Designing a minibinder against ribosomal protein uS8

The target was the bacterial small ribosomal subunit protein uS8.

Target sequence: MSLQDPIADMLTRIRNGGRAEMSQVMIRSSKSCQGVAEVLKDEGYIEDYDVIDDGKQGLIRIKLRYTLAGDPVITELQRVSKPGCRIYRGADELPEVLGGLGVSIISTSKGIMSDKNCRKDNVGGEVICTVS

Starting binder sequence: SDPPLPGETPEERAFRREVKRRLRAIRPDMGAMFRAPGREFRRRLAAAKGAGDPAAAARVEEKSEILKENAEDFLEMYREAWDRVSQ

In silico complex, binder last:
């Protein structure tokens, strides 16, 4: 079971879904995973997502996005902060991915946000993952 | 039909019925989601073998295995959620 790190599980399922050329993947829901999905959608890395609250864990269905050539839009997904080793950065210390062509996803007091929005709002937080 | 559960309030029944509607909207379609990609991967595998390209064949076989594993997980999660609200 990989319930110890739901975000790592989410990222693995997205990576594998893209490799298998799937149109969608299913994720066990959490607030953190929902926030990550929202940033991924806002930054154009996934087509869309749905959250189904079933009164317990709940589900997130993610519609994966592909280029016109048929390749996954997401080429890299890296878990940064882990349950046993949290990584925090101030607004001025947030990782820059591919010189700004990718994004970092940050858990902040204002919610889960991209590094770009974190710099705009001058907030830092826990670095969840990087995407490119 | 979807009869009320024992002791269920009208609000609980409405919630349960709404969850079912949402699950139906994302219901797995093995034809579109899994069987069609599986057929495509078999076609590519045959092409790679016919071209004498074992590296391409290996890549297609890997995709097929990932697809099978993700299909099983997707269906399991969907069934769990459906069973939860049907009881």
């Amino acid at each position: 079971m990989s319930l110890q790190d739901p975000i790592a599980d989410m990222l693995t399922r997205i990576r594998n879904g893209g490799r298998a050329e799937m149109s969608q993947v299913m994720i066990r829901s959490s607030k953190s995973c929902q926030g990550v999905a929202e940033v991924l959608k806002d930054e154009g890395y996934i087509e869309d997502y749905d959250v189904i609250d079933d009164g317990k864990q709940g589900l997130i269905r993610i519609k994966l996005r592909y280029t016109l050539a048929g390749d996954p839009v997401i080429t890299e997904l890296q878990r940064v902060s882990k349950p046993g080793c949290r990584i925090y950065r101030g607004a001025d210390e947030l990782p820059e991915v591919l010189g700004g062509l990718g994004v970092s996803i940050i858990s902040t007091s204002k919610g889960i946000m991209s590094d770009k929005n974190c710099r705009k709002d001058n907030v830092g937080g826990e670095v969840i993952c990087t995407v490119s | 039909s979807d009869p009320p559960l024992p002791g269920e309030t009208p609000e609980e029944r409405a919630f349960r019925r709404e969850v079912k509607r949402r699950l139906r909207a994302i219901r797995p379609d093995m034809g579109a989601m899994f069987r069609a990609p599986g057929r495509e991967f078999r076609r590519r595998l045959a092409a790679a073998k016919g071209a004498g390209d074992p590296a391409a064949a290996a890549r297609v076989e890997e995709k097929s295995e990932i697809l099978k594993e993700n299909a099983e997980d997707f269906l399991e999660m969907y069934r769990e959620a459906w069973d939860r609200v049907s009881q």

However believable they seem, all the structures and binding effects described here were computed, and none was measured.

Round 1 made the substitution Phe74Val in the binder's second helix, and the modelled interaction got stronger. Phenylalanine had lain across target strand residues Gln24, Val25 and Met26, whereas valine reached only Met26. Elsewhere, binder Asp29 gained a salt bridge to target Arg61, and binder Met77 traded target Leu59 for Ile27. Removing the bulky ring may have let the surrounding interface settle. This design became the current lead.

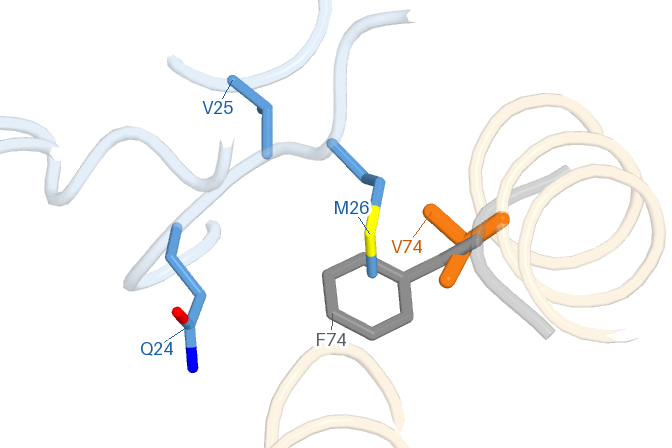
Phe74Val is shown with the old side chain in gray, the new one in orange, and target Gln24, Val25 and Met26 in blue. Here and below, any dashes link polar atoms that lie close in one sampled model; some don't hold up in repeat predictions, and the text doesn't count them.

In round 2, Ile26Ala in the binder's first helix lowered predicted affinity. Isoleucine had rested against target Ile52 and Arg61, which alanine only grazed, and the salt bridge from binder Asp29 to target Arg61 disappeared. A methyl group was probably too small to cover this patch. The substitution was dropped.

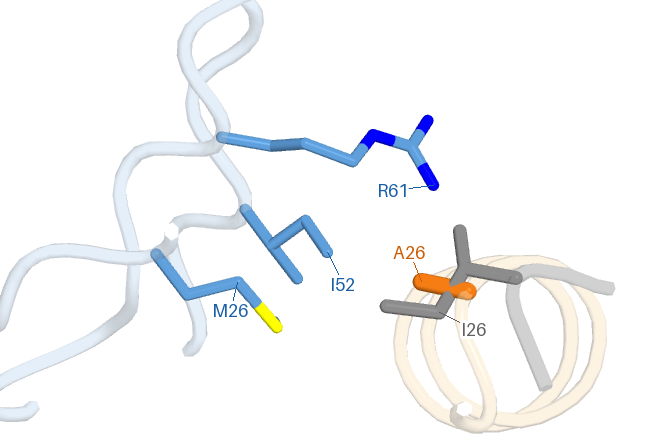
The binder's Ile26Ala is shown beside target Met26, Ile52 and Arg61.

Round 3 tried Phe15Leu in the first helix, giving a weaker modelled interaction than the current lead. The ring had covered the target loop of Asp53, Asp54 and Gly55, but leucine scarcely reached it. A broad, flat side chain seemed better suited to lying along this loop, and Phe15 was retained.

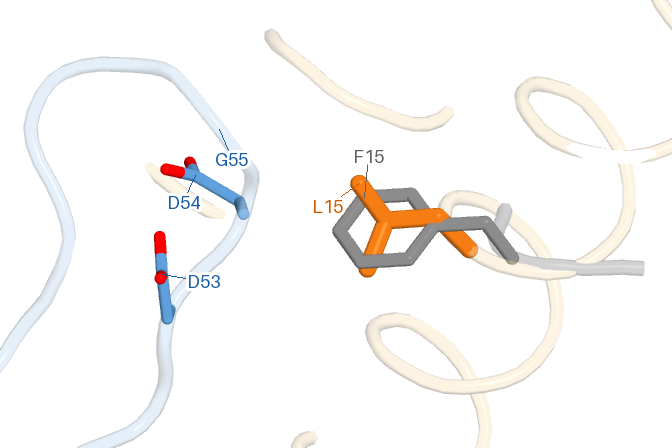
Phe15Leu appears with target Asp53, Asp54 and Gly55.

With Leu23Trp in round 4, also in the first helix, predicted affinity was much lower. Leucine had touched target Ile52, and tryptophan added Asp54 and Leu59. However, binder Arg22 lost its hydrogen bond to the backbone of target Val51 and its contact with Ile52, while binder Phe15 lost target Asp54. The large indole apparently made its new contacts at its neighbours' expense. The current lead stood.

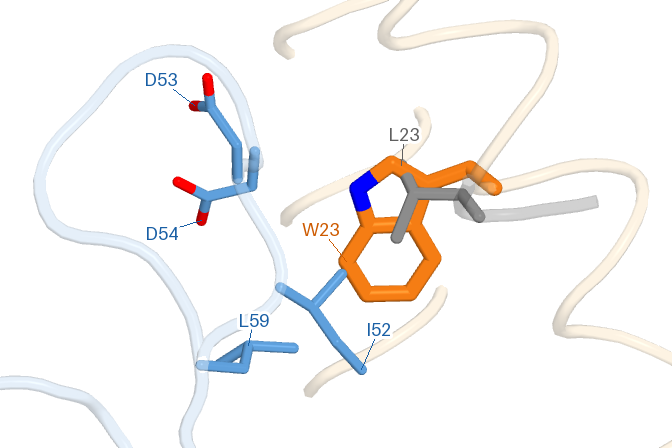
Leu23Trp is drawn among target Ile52, Asp53, Asp54 and Leu59.

Round 5 introduced Met33Gln in the first helix and left predicted affinity about the same. Methionine had contacted target Met22 and Gln24, and glutamine kept only Gln24. A flexible polar side chain of similar length seemed an adequate stand-in, but it was not carried forward.

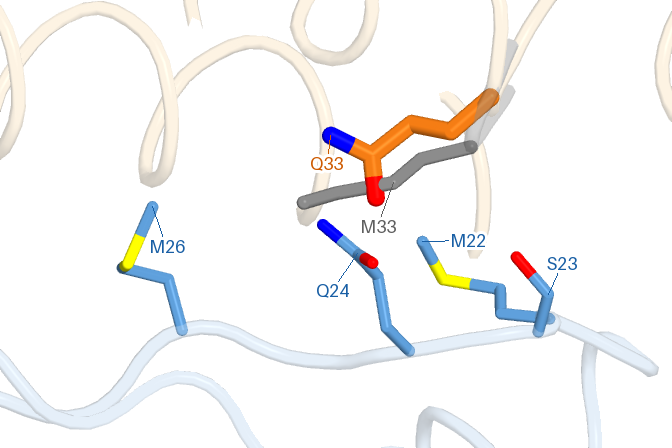
Met33Gln is shown near target Met22, Ser23, Gln24 and Met26.

Leu67Ile, in the second helix, weakened the modelled interaction in round 6. Both isomers touched target Ala20 and Met22, and the binder even gained contacts elsewhere, so the contacts did not explain the result. Isoleucine branches closer to the backbone, which may have suited the helix or the local fit less well. Leucine stayed.

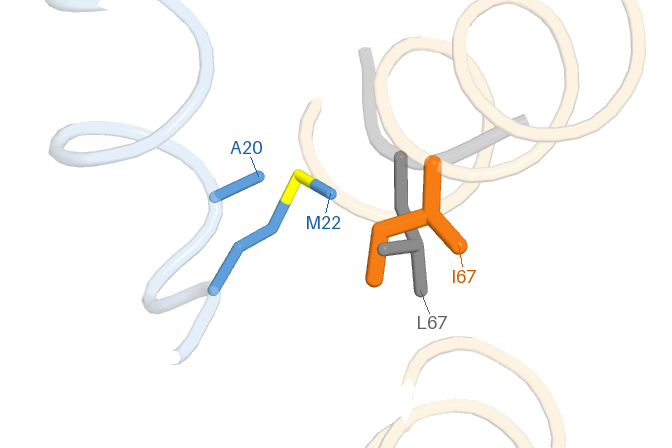
Leu67Ile appears beside target Ala20 and Met22.

Round 7 brought Met30Phe to the first helix, and predicted affinity was higher. Methionine had touched target Met26, yet phenylalanine found no consistent partner in this model. Instead, binder Pro28 and Tyr78 met target Met26 and binder Met77 regained target Leu59, while some contacts were lost, including the bridge from binder Asp29 to target Arg61. The benefit may have come indirectly, through a shift in how the binder sat. The current lead now carried Phe74Val and Met30Phe.

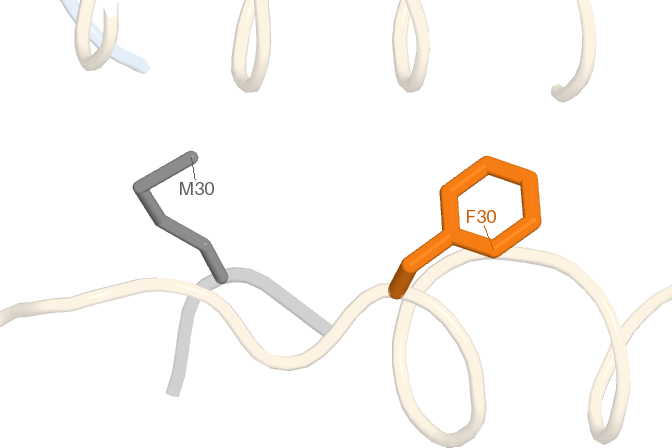
Met30Phe is shown with the old binder laid onto the new pose and no target residue close enough to draw.

Round 8 repeated Ile26Ala on this new background, and the modelled interaction got much weaker. Alanine kept contact with target Ile52 but lost Arg61. Binder Arg22 also let go of target Ile52 and the Val51 backbone. Together with round 2, this suggested that the isoleucine both filled space and steadied nearby contacts, and it was kept.

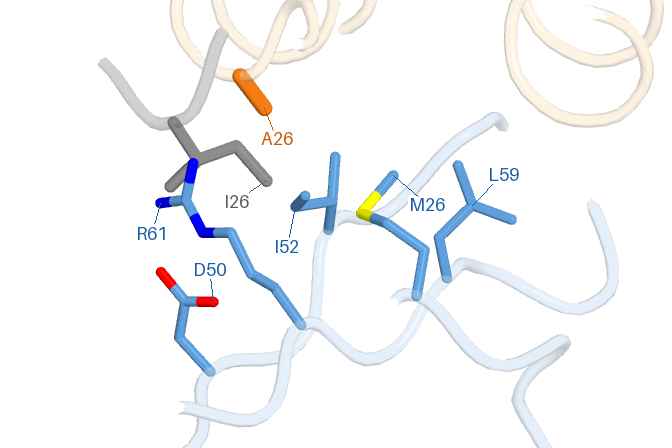
The binder's Ile26Ala is drawn with target Met26, Asp50, Ile52, Leu59 and Arg61.

After Asp29Glu in round 9, predicted affinity was essentially unchanged. In the current lead, this first-helix aspartate had no stable partner on the target. The longer glutamate formed a hydrogen bond to target Gln24 and a salt bridge to Arg61, but binder Pro28 and Tyr78 came away from target Met26. Gains and losses may have cancelled, particularly as exposed polar pairs compete with water. Asp29 remained in the binder.

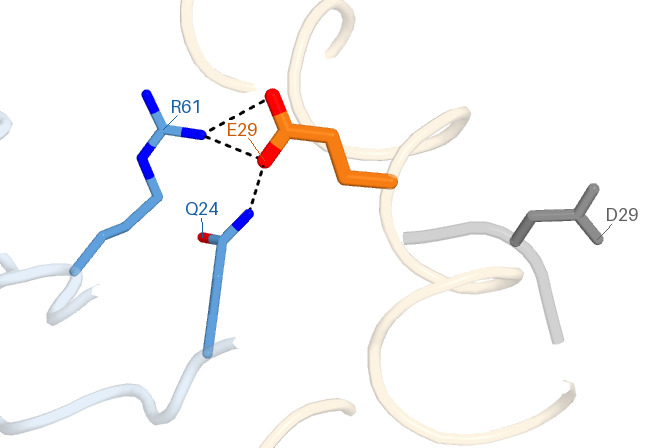
Asp29Glu is shown with target Gln24 and Arg61, the old binder laid onto the new pose.

Round 10 tested Met33His, which made the modelled interaction weaker. Histidine preserved the contact with target Gln24 and added a hydrogen bond to Ser23. Among other shifts, binder Phe41 lost target Glu21 and binder Leu67 lost target Ala20. Since glutamine had been tolerated here, the rigid ring was a likelier cause than polarity. The substitution was set aside.

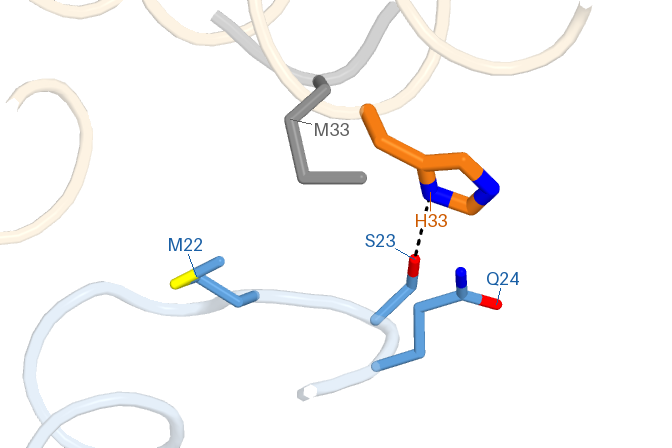
Met33His appears alongside target Met22, Ser23 and Gln24.

In round 11, Ile26Met gave lower predicted affinity than the current lead. The new methionine still touched target Ile52 and Arg61 and also reached the target's own Met26. Binder Pro28 and Tyr78 lost that same target residue, however, and binder Leu23 lost target Ile52. With both alanine and methionine disfavored, the position seemed to call for isoleucine's compact, branched bulk, which the current lead retained.

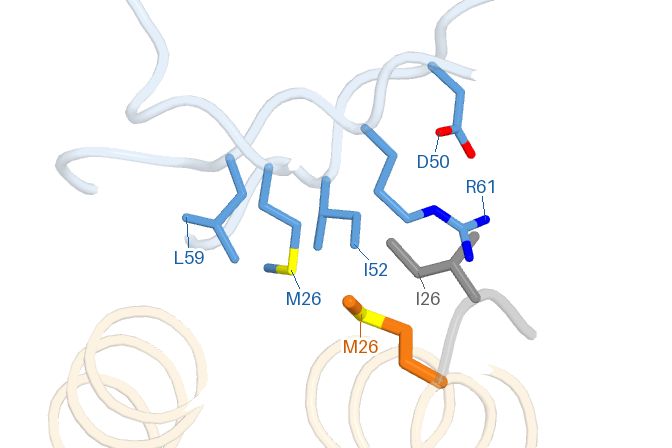
The binder's Ile26Met is shown among target Met26, Asp50, Ile52, Leu59 and Arg61.

Leu67Lys followed in round 12, and predicted affinity fell sharply. Lysine lay against target Ala20 and Met22 as leucine had, but placing a charge beside these nonpolar side chains was probably costly. Binder Lys63 also lost its hydrogen bond to the backbone of target Arg19. Taken with round 6, this implied that both shape and hydrophobicity mattered here. Lysine was discarded.

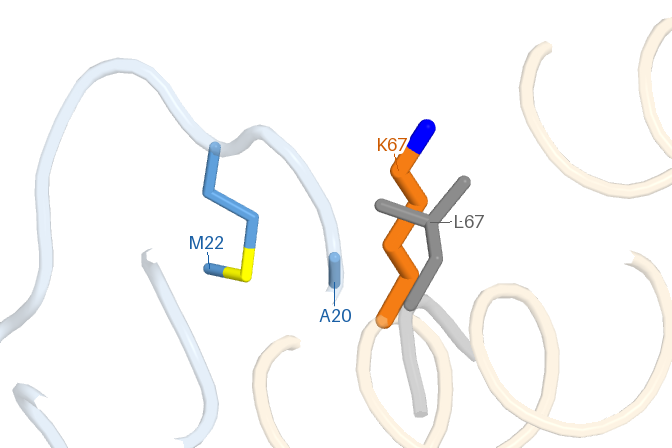
Leu67Lys is drawn next to target Ala20 and Met22.

Round 13 placed Pro37Arg in the first helix and strengthened the modelled interaction. Proline had made no lasting contact, whereas arginine leaned against target Glu21 and formed a salt bridge with it, joining binder Arg44 and Lys63 around that acidic loop residue. Among wider changes, binder Phe15 regained target Asp53 and Gly55, and binder Val74 lost target Met26. Charge pairing was a plausible reason for the gain, although removing a proline may also have eased the helix. Pro37Arg joined the two earlier substitutions in the current lead.

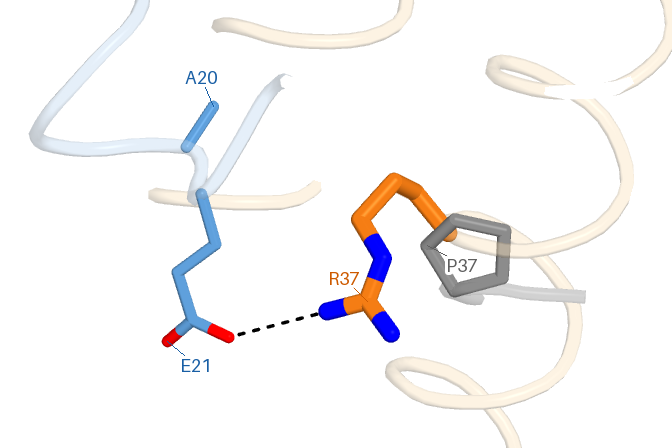
Pro37Arg is shown with target Ala20 and Glu21.

Met77Phe, tried in the second helix in round 14, made little difference to predicted affinity. Methionine had spanned target Arg13, Met26, Ile27, Arg28 and Leu59. Phenylalanine gave up Ile27 and Leu59 but held the rest, and its broad face may have compensated. The current lead kept methionine.

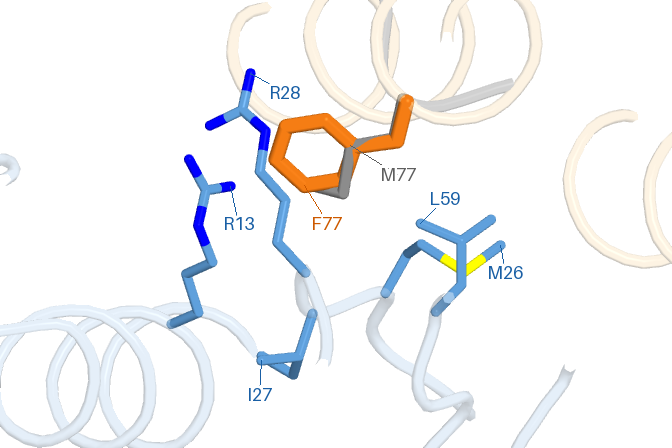
Met77Phe appears among target Arg13, Met26, Ile27, Arg28 and Leu59.

Round 15 reversed a charge in the second helix with Glu80Lys, and the modelled interaction was about as strong as before. Glutamate had formed a salt bridge with target Arg28, while lysine had no settled partner. Binder Glu76 lost its bridge to the same arginine, so these pairings apparently contributed little overall. The substitution was not adopted.

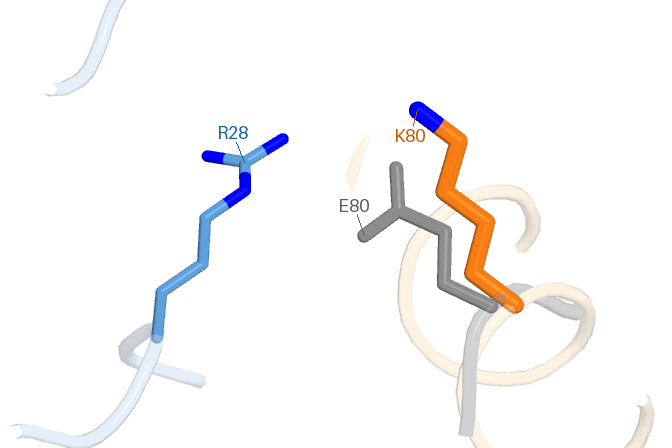
Glu80Lys is drawn beside target Arg28.

In round 16, Phe30Met restored the binder's original residue, and predicted affinity held about level. In the model of the current lead, Phe30 had come to lie against target Gln24, Val25, Met26 and Arg61. Methionine reached only Gln24 and Met26, while binder Asp29 gained a hydrogen bond to target Gln24. The advantage seen in round 7 thus seemed to depend on the background, which now included Arg37. Phenylalanine stayed.

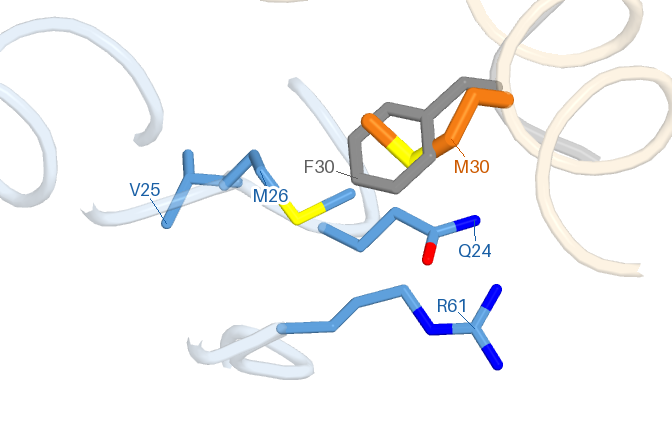
Phe30Met is shown with target Gln24, Val25, Met26 and Arg61.

Round 17 tried Met77Leu, with no appreciable change in the modelled interaction. Like phenylalanine, leucine retained target Arg13, Met26 and Arg28 and lost Ile27 and Leu59. Binder Asp73 also lost its salt bridge to target Arg13. The position appeared to accept several hydrophobic shapes, and the current lead was left as it was.

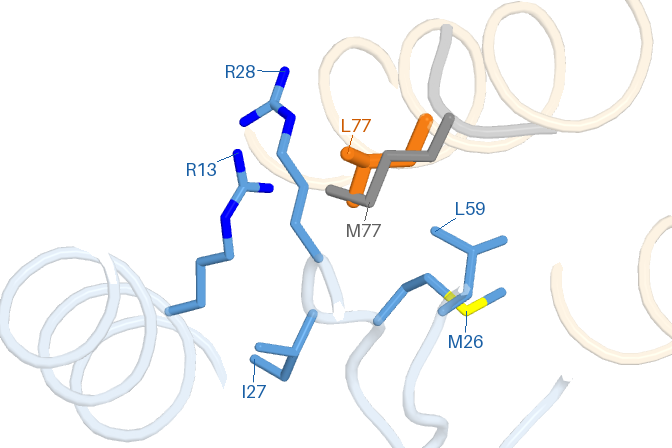
Met77Leu is drawn with target Arg13, Met26, Ile27, Arg28 and Leu59.

The best design overall came from round 13 and carried Phe74Val, Met30Phe and Pro37Arg. Its predicted affinity was much higher than that of the starting binder, and its interface was modelled with confidence.

Final binder sequence: SDPPLPGETPEERAFRREVKRRLRAIRPDFGAMFRARGREFRRRLAAAKGAGDPAAAARVEEKSEILKENAEDVLEMYREAWDRVSQ

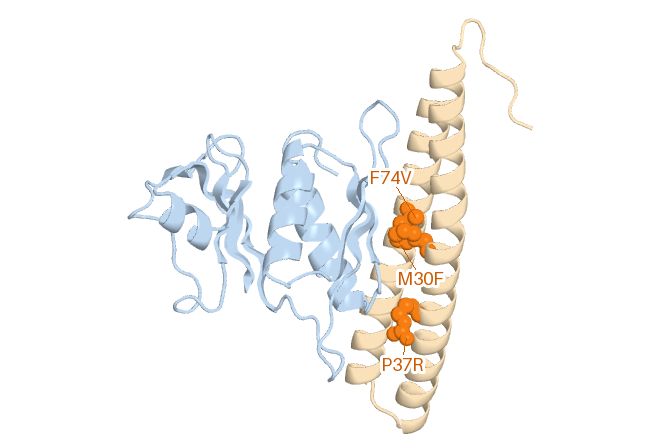
The whole final complex is shown with the target in pale blue, the binder in pale orange, and the side chains changed by Phe74Val, Met30Phe and Pro37Arg as orange spheres.

Against this target, the predictions favored closely fitted hydrophobic side chains at a few binder positions: an aromatic ring at 15 along the target's Asp53 to Gly55 loop, isoleucine at 26 against target Ile52 and Arg61, and leucine at 67 beside target Met22. They also favored arginine at binder position 37, facing target Glu21, and valine over phenylalanine at 74. The hydrogen bonds from binder Arg22 and Lys63 to the target backbone looked worth preserving, since one or the other vanished in every large drop in predicted affinity, although neither residue was substituted directly.

Other binder positions were more permissive. Methionine, leucine or phenylalanine served at 77, methionine or glutamine at 33, and either charge at 80, while phenylalanine and methionine were comparable at 30 once Arg37 was present. The predictions argued against shrinking the side chains at 15 and 26, and against tryptophan at 23, methionine at 26, histidine at 33, and isoleucine or lysine at 67. Extra contacts from a single side chain did not reliably strengthen the modelled interaction, especially when its neighbours lost theirs.